# Editing an antibody Fv against an Anaerotignum head-tail connector protein

The target was the head-tail connector protein from Anaerotignum: MKISDLTIEEVKLFCRAEGEAEEDILFAAIMDAGKQFIQSQTGMSEEEIDTKADLTLAFLMLAADMYENRTYTILTSGKTPNINPAASAIINQYCRIIL

The starting Fv, numbered sequentially along each chain, was: VH: EVQLVQSGPELKKPGASVKVSCKASGYSSTLYYMNWVRQAPGQGLEWMGWILSEFSYPTYADDFKGRFVFSLDTSVSTAYLQISSLKAEDTAVYYCERHDRDHNWGQGTLVTVSS VL: DIQVTQSPSSLSASVGDRVTITCITSTDARNSVNWYQQKPGKVPKLLISGASSLRPGVPSRFSGSGSGTDFTLTISSLQPEDVATYYCLQYTSSSETFGQGTKVEIK

Predicted structure:
């Protein structure tokens, strides 16, 4: 399953936001922020992140963190919120570490 | 019609293992949670955890980390709960519940653990 | 982790009475609370989702209210078929927590 194949309704289901029909704009913003965050952390293009199924799981975990904590603005600003450790572990496997 | 059908009752001795099945039919969605819920005799409902479809990614409640294992076999649309090293306190009805539009529950599987 | 406290643990009321069951969560749930009915020997049935959304086919005498940490299930006029145990459930993207249940009986 690719990140690009996810619908807003599937992301809502994962986030346990059932019955929240009026939140489509919020979820569109969360999805954009999550993609940008993964690209920023890994140095991968949007096309490249779409080739990794475990990044799709990490993306869903990020979306849930942003929804529950309303932190999507913080993620896009580069500040470090309390991110699900499993999501961080997956993303870090693809990071280019420059020391 | 959507349905969850669980395997039949089990009678086990302490120290044994059991595997409860939950077969889904009539569903069209591929991304869903399968929940497991325990109810000891005369007691309340207790969430054990879930497994996320597509990724077979389990999440366990704290009290169920260890002897309890969730799995999925998508080829037969079946979720499994395996309990190892059975204890008398594991005597309960075990429900599967699929979290999607319909919020369907399986009929429950009684597992009895006695000497 | 998350604790969900339900009160009362049991109640006994007459047919036609207004019944109120409360659910208090240890963390801010916003509206992420469901209410279930379990009749003796039956599987649980979802009555209310998202704190206040009545499920199709559920009688209109059932209602849910609240947000944040304090939630209420109300039965406006108790009927004999409402004898059951009622559970609240708080959910997140990573967990579910049931209250201990409220047993409702007819006097």
């Amino acid at each position: 399953m690719k990140i690009s194949d996810l619908t807003i309704e599937e992301v809502k289901l994962f986030c346990r936001a059932e019955g929240e029909a009026e939140e489509d704009i919020l979820f569109a913003a969360i999805m954009d922020a999550g993609k940008q965050f993964i690209q920023s952390q890994t140095g991968m293009s949007e096309e490249e992140i779409d080739t990794k199924a475990d990044l799709t799981l990490a993306f869903l975990m990020l979306a849930a963190d942003m929804y529950e904590n309303r932190t999507y603005t913080i993620l896009t600003s580069g500040k470090t919120p309390n991110i699900n450790p499993a999501a961080s572990a997956i993303i870090n496997q693809y990071c280019r570490i420059i020391l | 019609e959507v349905q969850l059908v669980q395997s039949g009752p089990e009678l086990k001795k302490p120290g044994a293992s059991v595997k409860v099945s939950c077969k889904a039919s009539g569903y069209s969605s591929t991304l869903y949670y399968m929940n497991w819920v325990r109810q000891a005799p005369g007691q309340g409902l207790e969430w054990m955890g879930w497994i996320l479809s597509e990724f077979s990614y389990p999440t366990y409640a704290d009290d169920f980390k260890g002897r309890f294992v969730f799995s999925l076999d998508t080829s037969v649309s079946t979720a499994y709960l395996q309990i190892s090293s059975l204890k008398a306190e594991d005597t309960a009805v075990y429900y599967c519940e699929r979290h999607d539009r319909d919020h369907n529950w399986g009929q429950g599987t009684l597992v009895t653990v006695s000497s | 982790d998350i604790q969900v406290t339900q009160s009362p643990s049991s109640l006994s009321a007459s047919v036609g009475d207004r019944v109120t069951i409360t659910c208090i969560t240890s963390t801010d749930a916003r509206n992420s609370v469901n209410w279930y009915q379990q009749k003796p020997g039956k599987v649980p049935k979802l009555l209310i989702s998202g704190a206040s959304s009545l499920r199709p086919g559920v009688p209109s005498r059932f209602s849910g209210s609240g947000s944040g940490t304090d939630f209420t299930l109300t039965i406006s006029s108790l009927q004999p078929e409402d004898v059951a145990t009622y559970y609240c459930l708080q959910y997140t993207s990573s967990s579910e927590t049931f209250g201990q249940g409220t047993k409702v009986e007819i006097k």

Every structure and outcome described here was predicted computationally, and none was measured.

## VH CDR-H2 and the VL loops

In trial 1, the VH Phe55Tyr variant's predicted affinity fell sharply relative to the starting design. In CDR-H2, VH Phe55 had rested against target Thr56, Leu57 and Leu60, whereas the variant could not be placed reliably on the target. Tyrosine adds only a hydroxyl, which may have been poorly accommodated on this largely nonpolar helical surface. The starting sequence remained the working design.

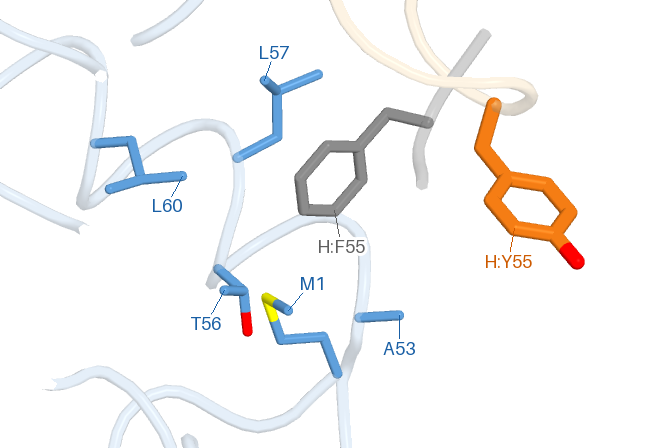
VH Phe55Tyr is laid onto the earlier pose near target Met1, Thr56, Leu57 and Leu60, with the old side chain gray, the new one orange and target residues blue. Dashes in these pictures mark polar contacts in a single prediction; a bond that most other predictions lack is treated as absent in the text.

In trial 2, VL Ser32Arg probably enhanced recognition of the target, according to the model. The short serine in CDR-L1 had made no lasting contact, while arginine formed a salt bridge with target Glu68. Its length and positive charge apparently brought this carboxylate within reach. The edit entered the working design.

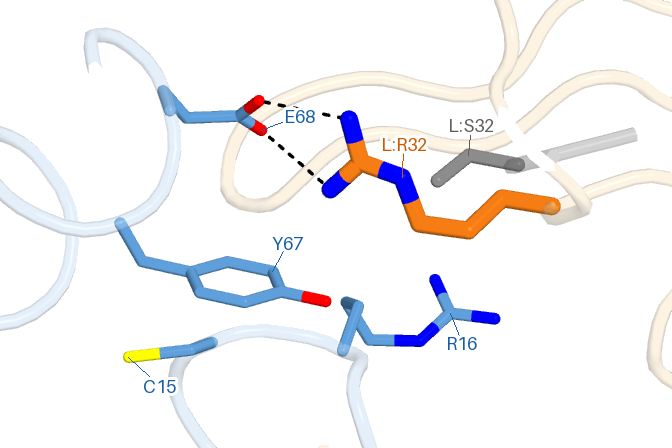
VL Ser32Arg is shown with target Cys15, Arg16, Tyr67 and Glu68.

In trial 3, the VH Phe55Glu + VL Arg32Tyr variant's modelled engagement with the target faded severely. VH Phe55 had lain against target Met1, Thr56, Leu57 and Leu60, and VL Arg32 had paired with target Glu68, but the variant yielded no dependable binding arrangement. Either placing a charge at a hydrophobic patch or removing the salt-bridging arginine could have been responsible. Neither edit was kept.

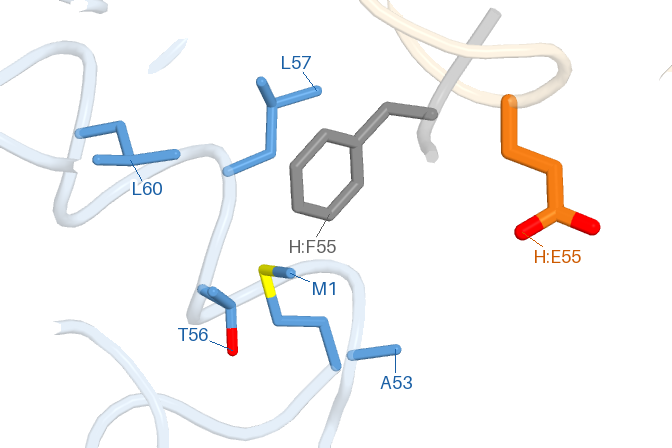
VH Phe55Glu is laid onto the earlier pose near target Met1, Thr56, Leu57 and Leu60.

In trial 4, the VH Phe55Met variant's computed affinity fell below that of the working design. Of the patch covered by phenylalanine, methionine retained only target Leu57, although VL Arg32 gained a hydrogen bond to the backbone of target Cys15. Hydrophobicity alone therefore seemed insufficient, and a broad, rigid ring probably covered this surface better than a flexible chain. The edit was discarded.

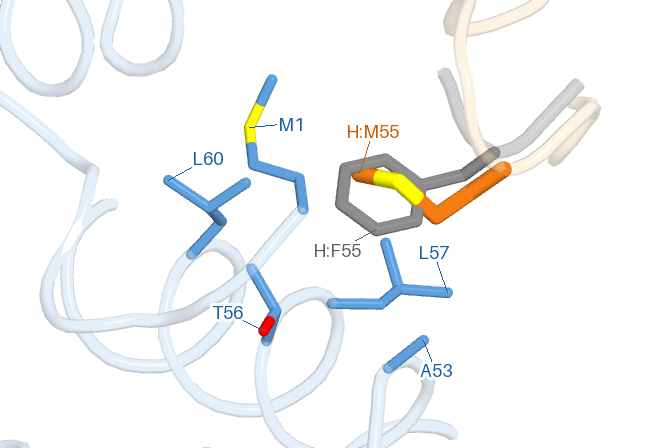
VH Phe55Met is shown with target Met1, Thr56, Leu57 and Leu60.

In trial 5, VL Ser93Pro was predicted to impair recognition. This CDR-L3 serine had touched target Cys15 and Glu68 and hydrogen-bonded to the latter through both backbone and side chain. Proline, which has neither an amide hydrogen nor a hydroxyl, merely leaned on target Glu68, a plausible reason for the decline. Elsewhere, VL Arg32 gained contacts with target Cys15 and Arg16, but VH Trp50 parted from target Arg16, and VL Arg30 lost its bond to target Tyr67 and its packing against target Arg70. Serine was retained.

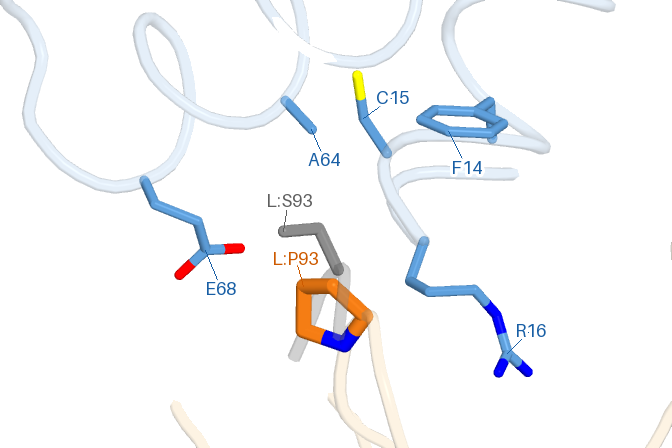
VL Ser93Pro is shown with target Cys15, Ala64 and Glu68.

## VH residues around target Phe14 and Arg16

In trial 6, the VH Tyr33Phe variant's predicted engagement remained about steady. Removing the hydroxyl in CDR-H1 eliminated a hydrogen bond to the backbone of target Phe14, and the ring stayed against that residue while losing contact with target Arg16. VL Arg30 also exchanged its backbone hydrogen bond with target Glu68 for a salt bridge. The hydroxyl appeared dispensable, but the working design was left unchanged.

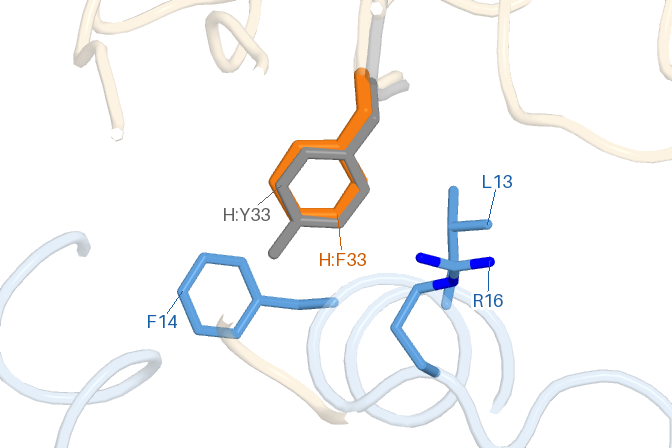
VH Tyr33Phe is shown with target Leu13, Phe14 and Arg16.

In trial 7, the VH His99Ile variant's predicted affinity rose. The CDR-H3 histidine had both rested on and hydrogen-bonded to target Arg16, and isoleucine kept only the packing. The contacts alone did not explain the gain, though a branched hydrocarbon may fit better against the aliphatic stem of arginine. The edit was carried forward alongside VL Ser32Arg.

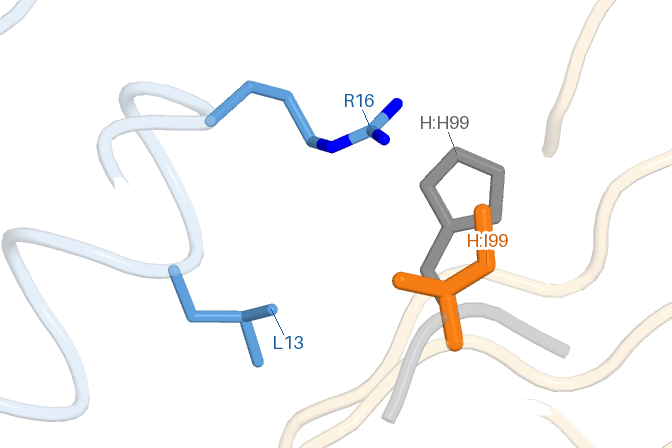
VH His99Ile is shown with target Leu13 and Arg16.

In trial 8, VH Tyr33Arg + VL Thr92Leu greatly impaired recognition in the model. VH Arg33 preserved the hydrogen bond to the target Phe14 backbone, but lost the ring's packing against target Leu13 and Phe14 and lay against the like-charged target Arg16. In CDR-L3, VL Thr92 had grazed target Cys15, Arg16 and Glu68, and leucine brushed only the last. Among other rearrangements, VH Trp50 switched from target Arg16 to Phe14, and VL Arg32 lost its salt bridge. The missing ring and ion pair were plausible causes, but the effects of the edits could not be separated. Both were dropped.

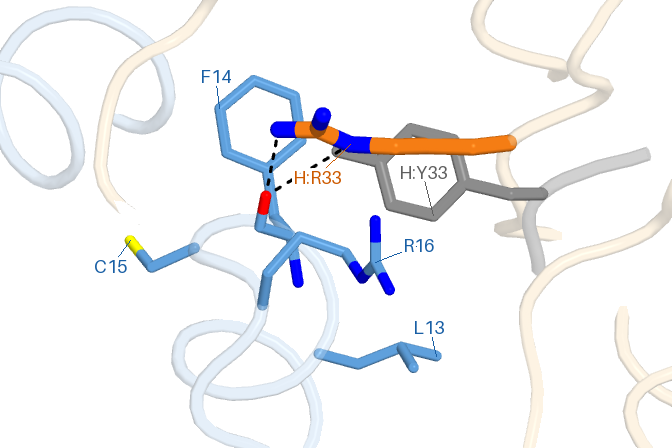
VH Tyr33Arg is shown with target Leu13, Phe14, Cys15 and Arg16.

## VL CDR-L1 and VH CDR-H3

In trial 9, the VL Asn31Lys variant's computed engagement held roughly steady. The asparagine had hydrogen-bonded to target Glu20 in the starting complex but had no persistent partner in the working design, and lysine found none either. An unpaired positive charge seemed to add little, and the edit was not adopted.

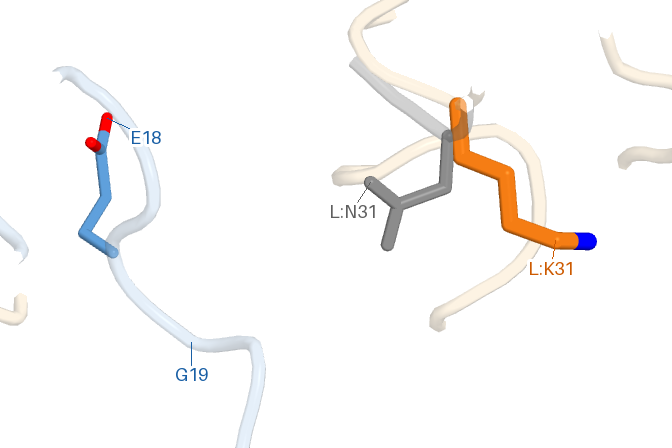
VL Asn31Lys is shown with target Glu18 and Gly19.

In trial 10, the VH Asp102Glu variant's expected affinity stayed about level. Neither acid at this CDR-H3 position contacted the target consistently, so the extra methylene presumably had little to act on. Aspartate remained in place.

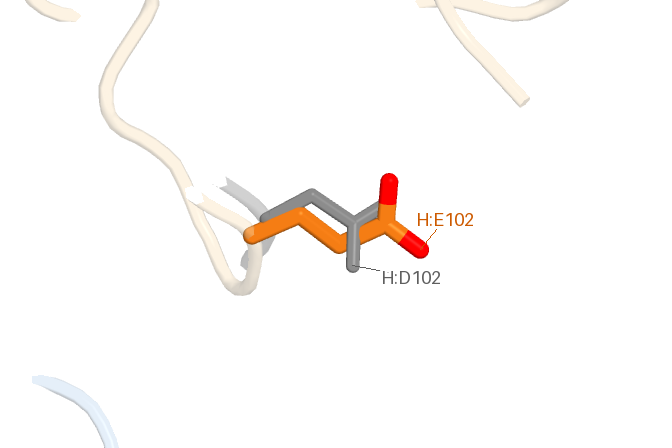
VH Asp102Glu is shown with no target residue near enough to be drawn.

In trial 11, VL Arg30Gly probably left recognition intact, according to the model. Arginine had hydrogen-bonded to the backbones of target Tyr67 and Glu68 while lying against the like-charged target Arg70. Glycine gave up these contacts, and VL Arg32 settled against target Tyr67. That new contact and relief of charge repulsion may have offset the lost bonds. The working design kept VL Arg30.

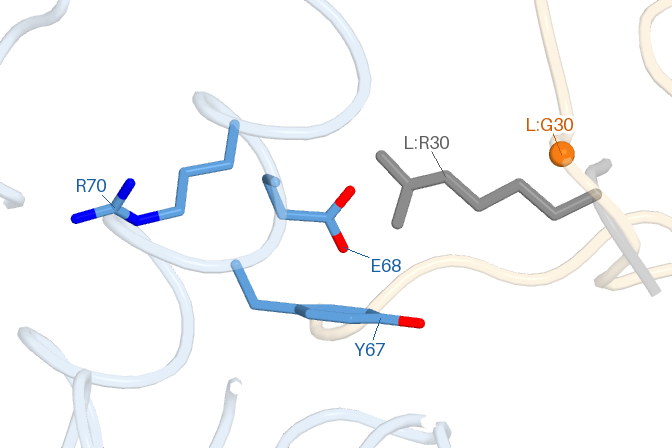
VL Arg30Gly is shown with target Tyr67, Glu68 and Arg70.

## The VH loops, VL framework and VL CDR-L1

In trial 12, the VH Leu52Phe + VH Ile99Gln variant's predicted engagement faded. In CDR-H2, phenylalanine touched target Phe14 as leucine had. Glutamine replaced isoleucine's packing against target Arg16 with a hydrogen bond, and VL Arg30 lost its bond to the target Glu68 backbone. The result was consistent with a preference for nonpolar contact at VH position 99, although the bulkier VH Phe52 could also have contributed. Both edits were set aside.

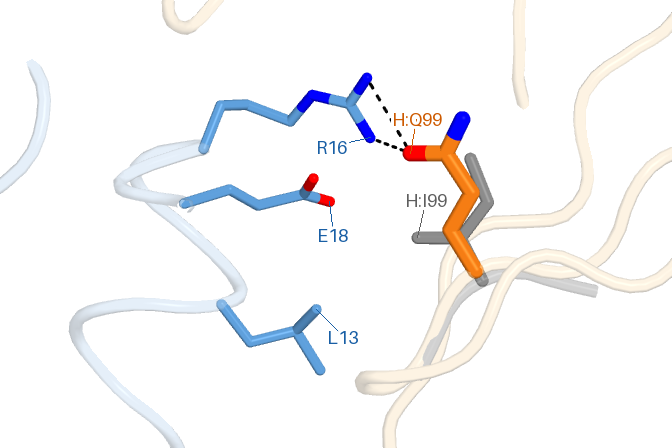
VH Ile99Gln is shown with target Leu13, Arg16 and Glu18.

In trial 13, the VH Tyr33Phe + VL Ser49Arg variant's modelled affinity rose above that of the working design. VH Phe33 stayed against target Phe14 and Arg16, giving up the backbone hydrogen bond and the contact with target Leu13. In the VL framework, Ser49 had lacked a stable partner, whereas arginine lay against target Glu18 and formed a salt bridge with it. Because VH Tyr33Phe alone had been neutral in an earlier background, the new ion pair was the likelier source of the gain, though VL Ser49Arg was not tested alone. Both edits were carried forward.

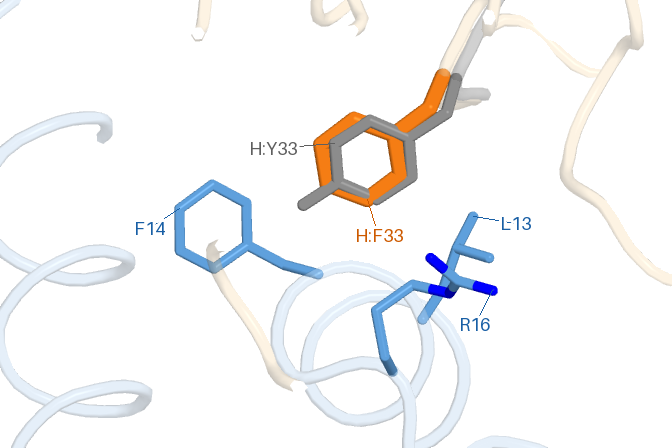
VH Tyr33Phe is shown with target Leu13, Phe14 and Arg16.

In trial 14, VH His103Tyr was predicted to leave recognition essentially unchanged. The CDR-H3 histidine had only skimmed target Arg16 and Glu18, while tyrosine rested on and hydrogen-bonded to the latter. VL Arg49 added a bond to the target Glu18 backbone and a salt bridge with target Glu20, and VH Phe33 reached target Leu13, while VL Arg32 lost its bond to target Cys15. Why the richer contacts brought no benefit was unclear. The edit was not retained.

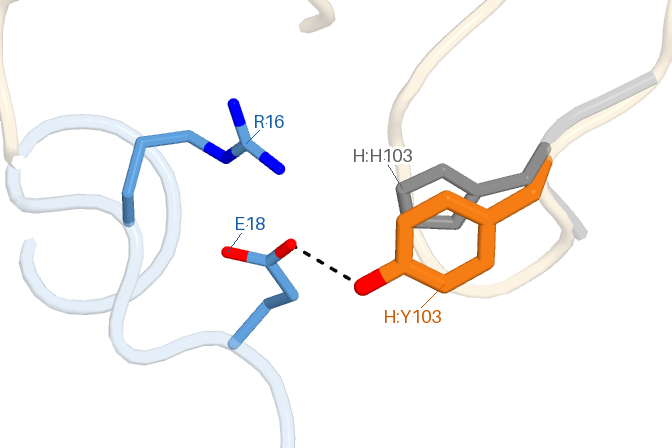
VH His103Tyr is shown with target Arg16 and Glu18.

In trial 15, the VH Ile99His variant's computed engagement faded sharply. Isoleucine had simply rested on target Arg16, whereas the restored histidine touched and hydrogen-bonded to both target Arg16 and Glu18. However, the Fv shifted on the target, and VH Phe55 lost contact with target Met1. The penalty was more pronounced than the gain in trial 7, perhaps because histidine now shared target Glu18 with VL Arg49. Isoleucine was kept.

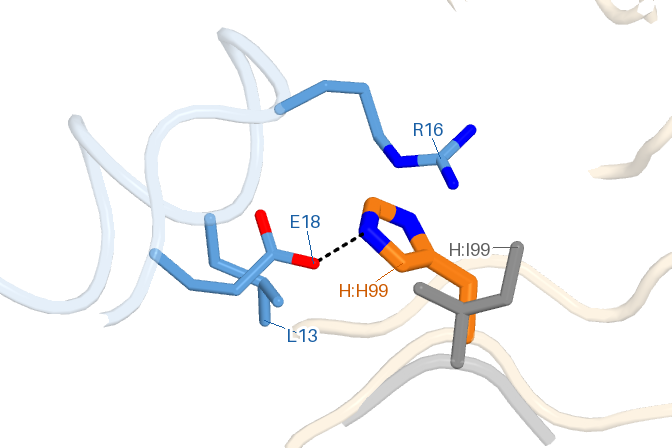
VH Ile99His is shown with target Leu13, Arg16 and Glu18.

In trial 16, the VH Phe33Ile + VL Arg32Leu variant's predicted affinity fell steeply. VH Phe33 had lain against target Phe14 and Arg16, and VL Arg32 had bonded to target Glu68 and the target Cys15 backbone. The variant adopted a different pose, with VH Ile33 against target Ile25, Leu26 and Ala29 and VL Leu32 against target Ile8. Removing the ring and the charge together probably undermined the original arrangement, with each edit's share unresolved. Neither was adopted.

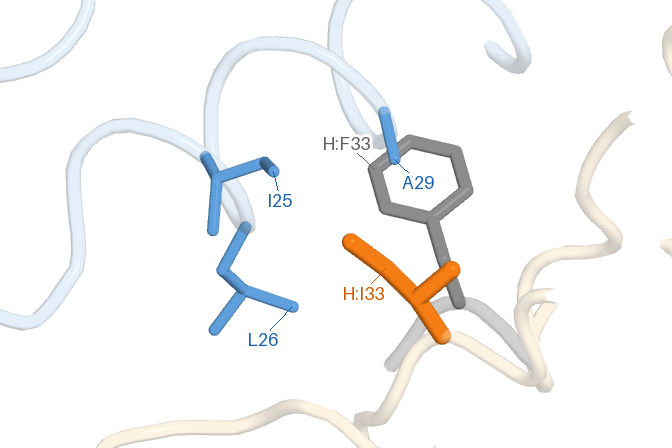
VH Phe33Ile is shown near target Ile25, Leu26 and Ala29, with the old binder laid onto the new pose.

## The whole interface

The best design was that of trial 13, carrying VH Tyr33Phe + VH His99Ile + VL Ser32Arg + VL Ser49Arg. It was predicted to bind far better than the starting Fv, and its interface was modelled with confidence.

Its sequence was: VH: EVQLVQSGPELKKPGASVKVSCKASGYSSTLYFMNWVRQAPGQGLEWMGWILSEFSYPTYADDFKGRFVFSLDTSVSTAYLQISSLKAEDTAVYYCERIDRDHNWGQGTLVTVSS VL: DIQVTQSPSSLSASVGDRVTITCITSTDARNRVNWYQQKPGKVPKLLIRGASSLRPGVPSRFSGSGSGTDFTLTISSLQPEDVATYYCLQYTSSSETFGQGTKVEIK

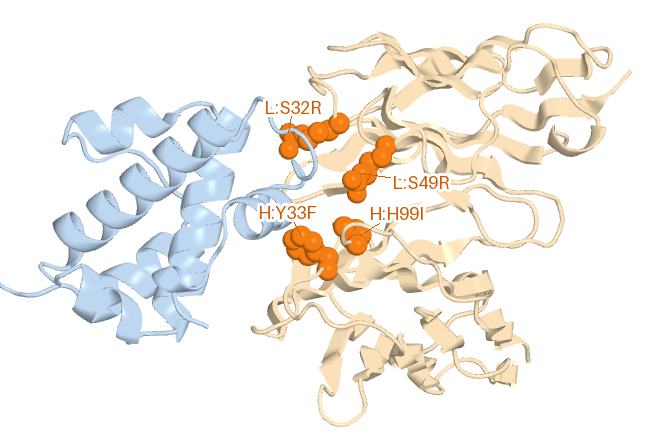
The final complex is shown with the target pale blue, the binder pale orange and side chains that differ from the start as orange spheres.

The predictions favored nonpolar packing from VH combined with salt bridges from VL. Phenylalanine was preferred at VH position 55, against target Met1, Thr56 and Leu57, and isoleucine at VH position 99, against target Arg16. Either phenylalanine or tyrosine served at VH position 33, beside target Phe14. In VL, the favored residues were arginines at positions 32 and 49, reaching target Glu68 and Glu18 respectively, and a hydrogen-bonding serine at position 93. VH Trp50 and Tyr57 and VL Tyr91 and Glu96 also lined the interface, the last forming a salt bridge with target Arg16, but none was varied.

The predictions disfavored tyrosine or methionine at VH position 55, histidine at VH position 99 and proline at VL position 93. Paired edits argued less directly against an acid at VH position 55, glutamine at VH position 99, and loss of the VH position 33 ring or of VL Arg32. The substitutions tried at VL positions 30 and 31 and VH positions 102 and 103 mattered little. Overall, well-fitted hydrophobic side chains and charges within reach of a partner were favored, whereas extra hydrogen bonds were no assurance of stronger predicted binding.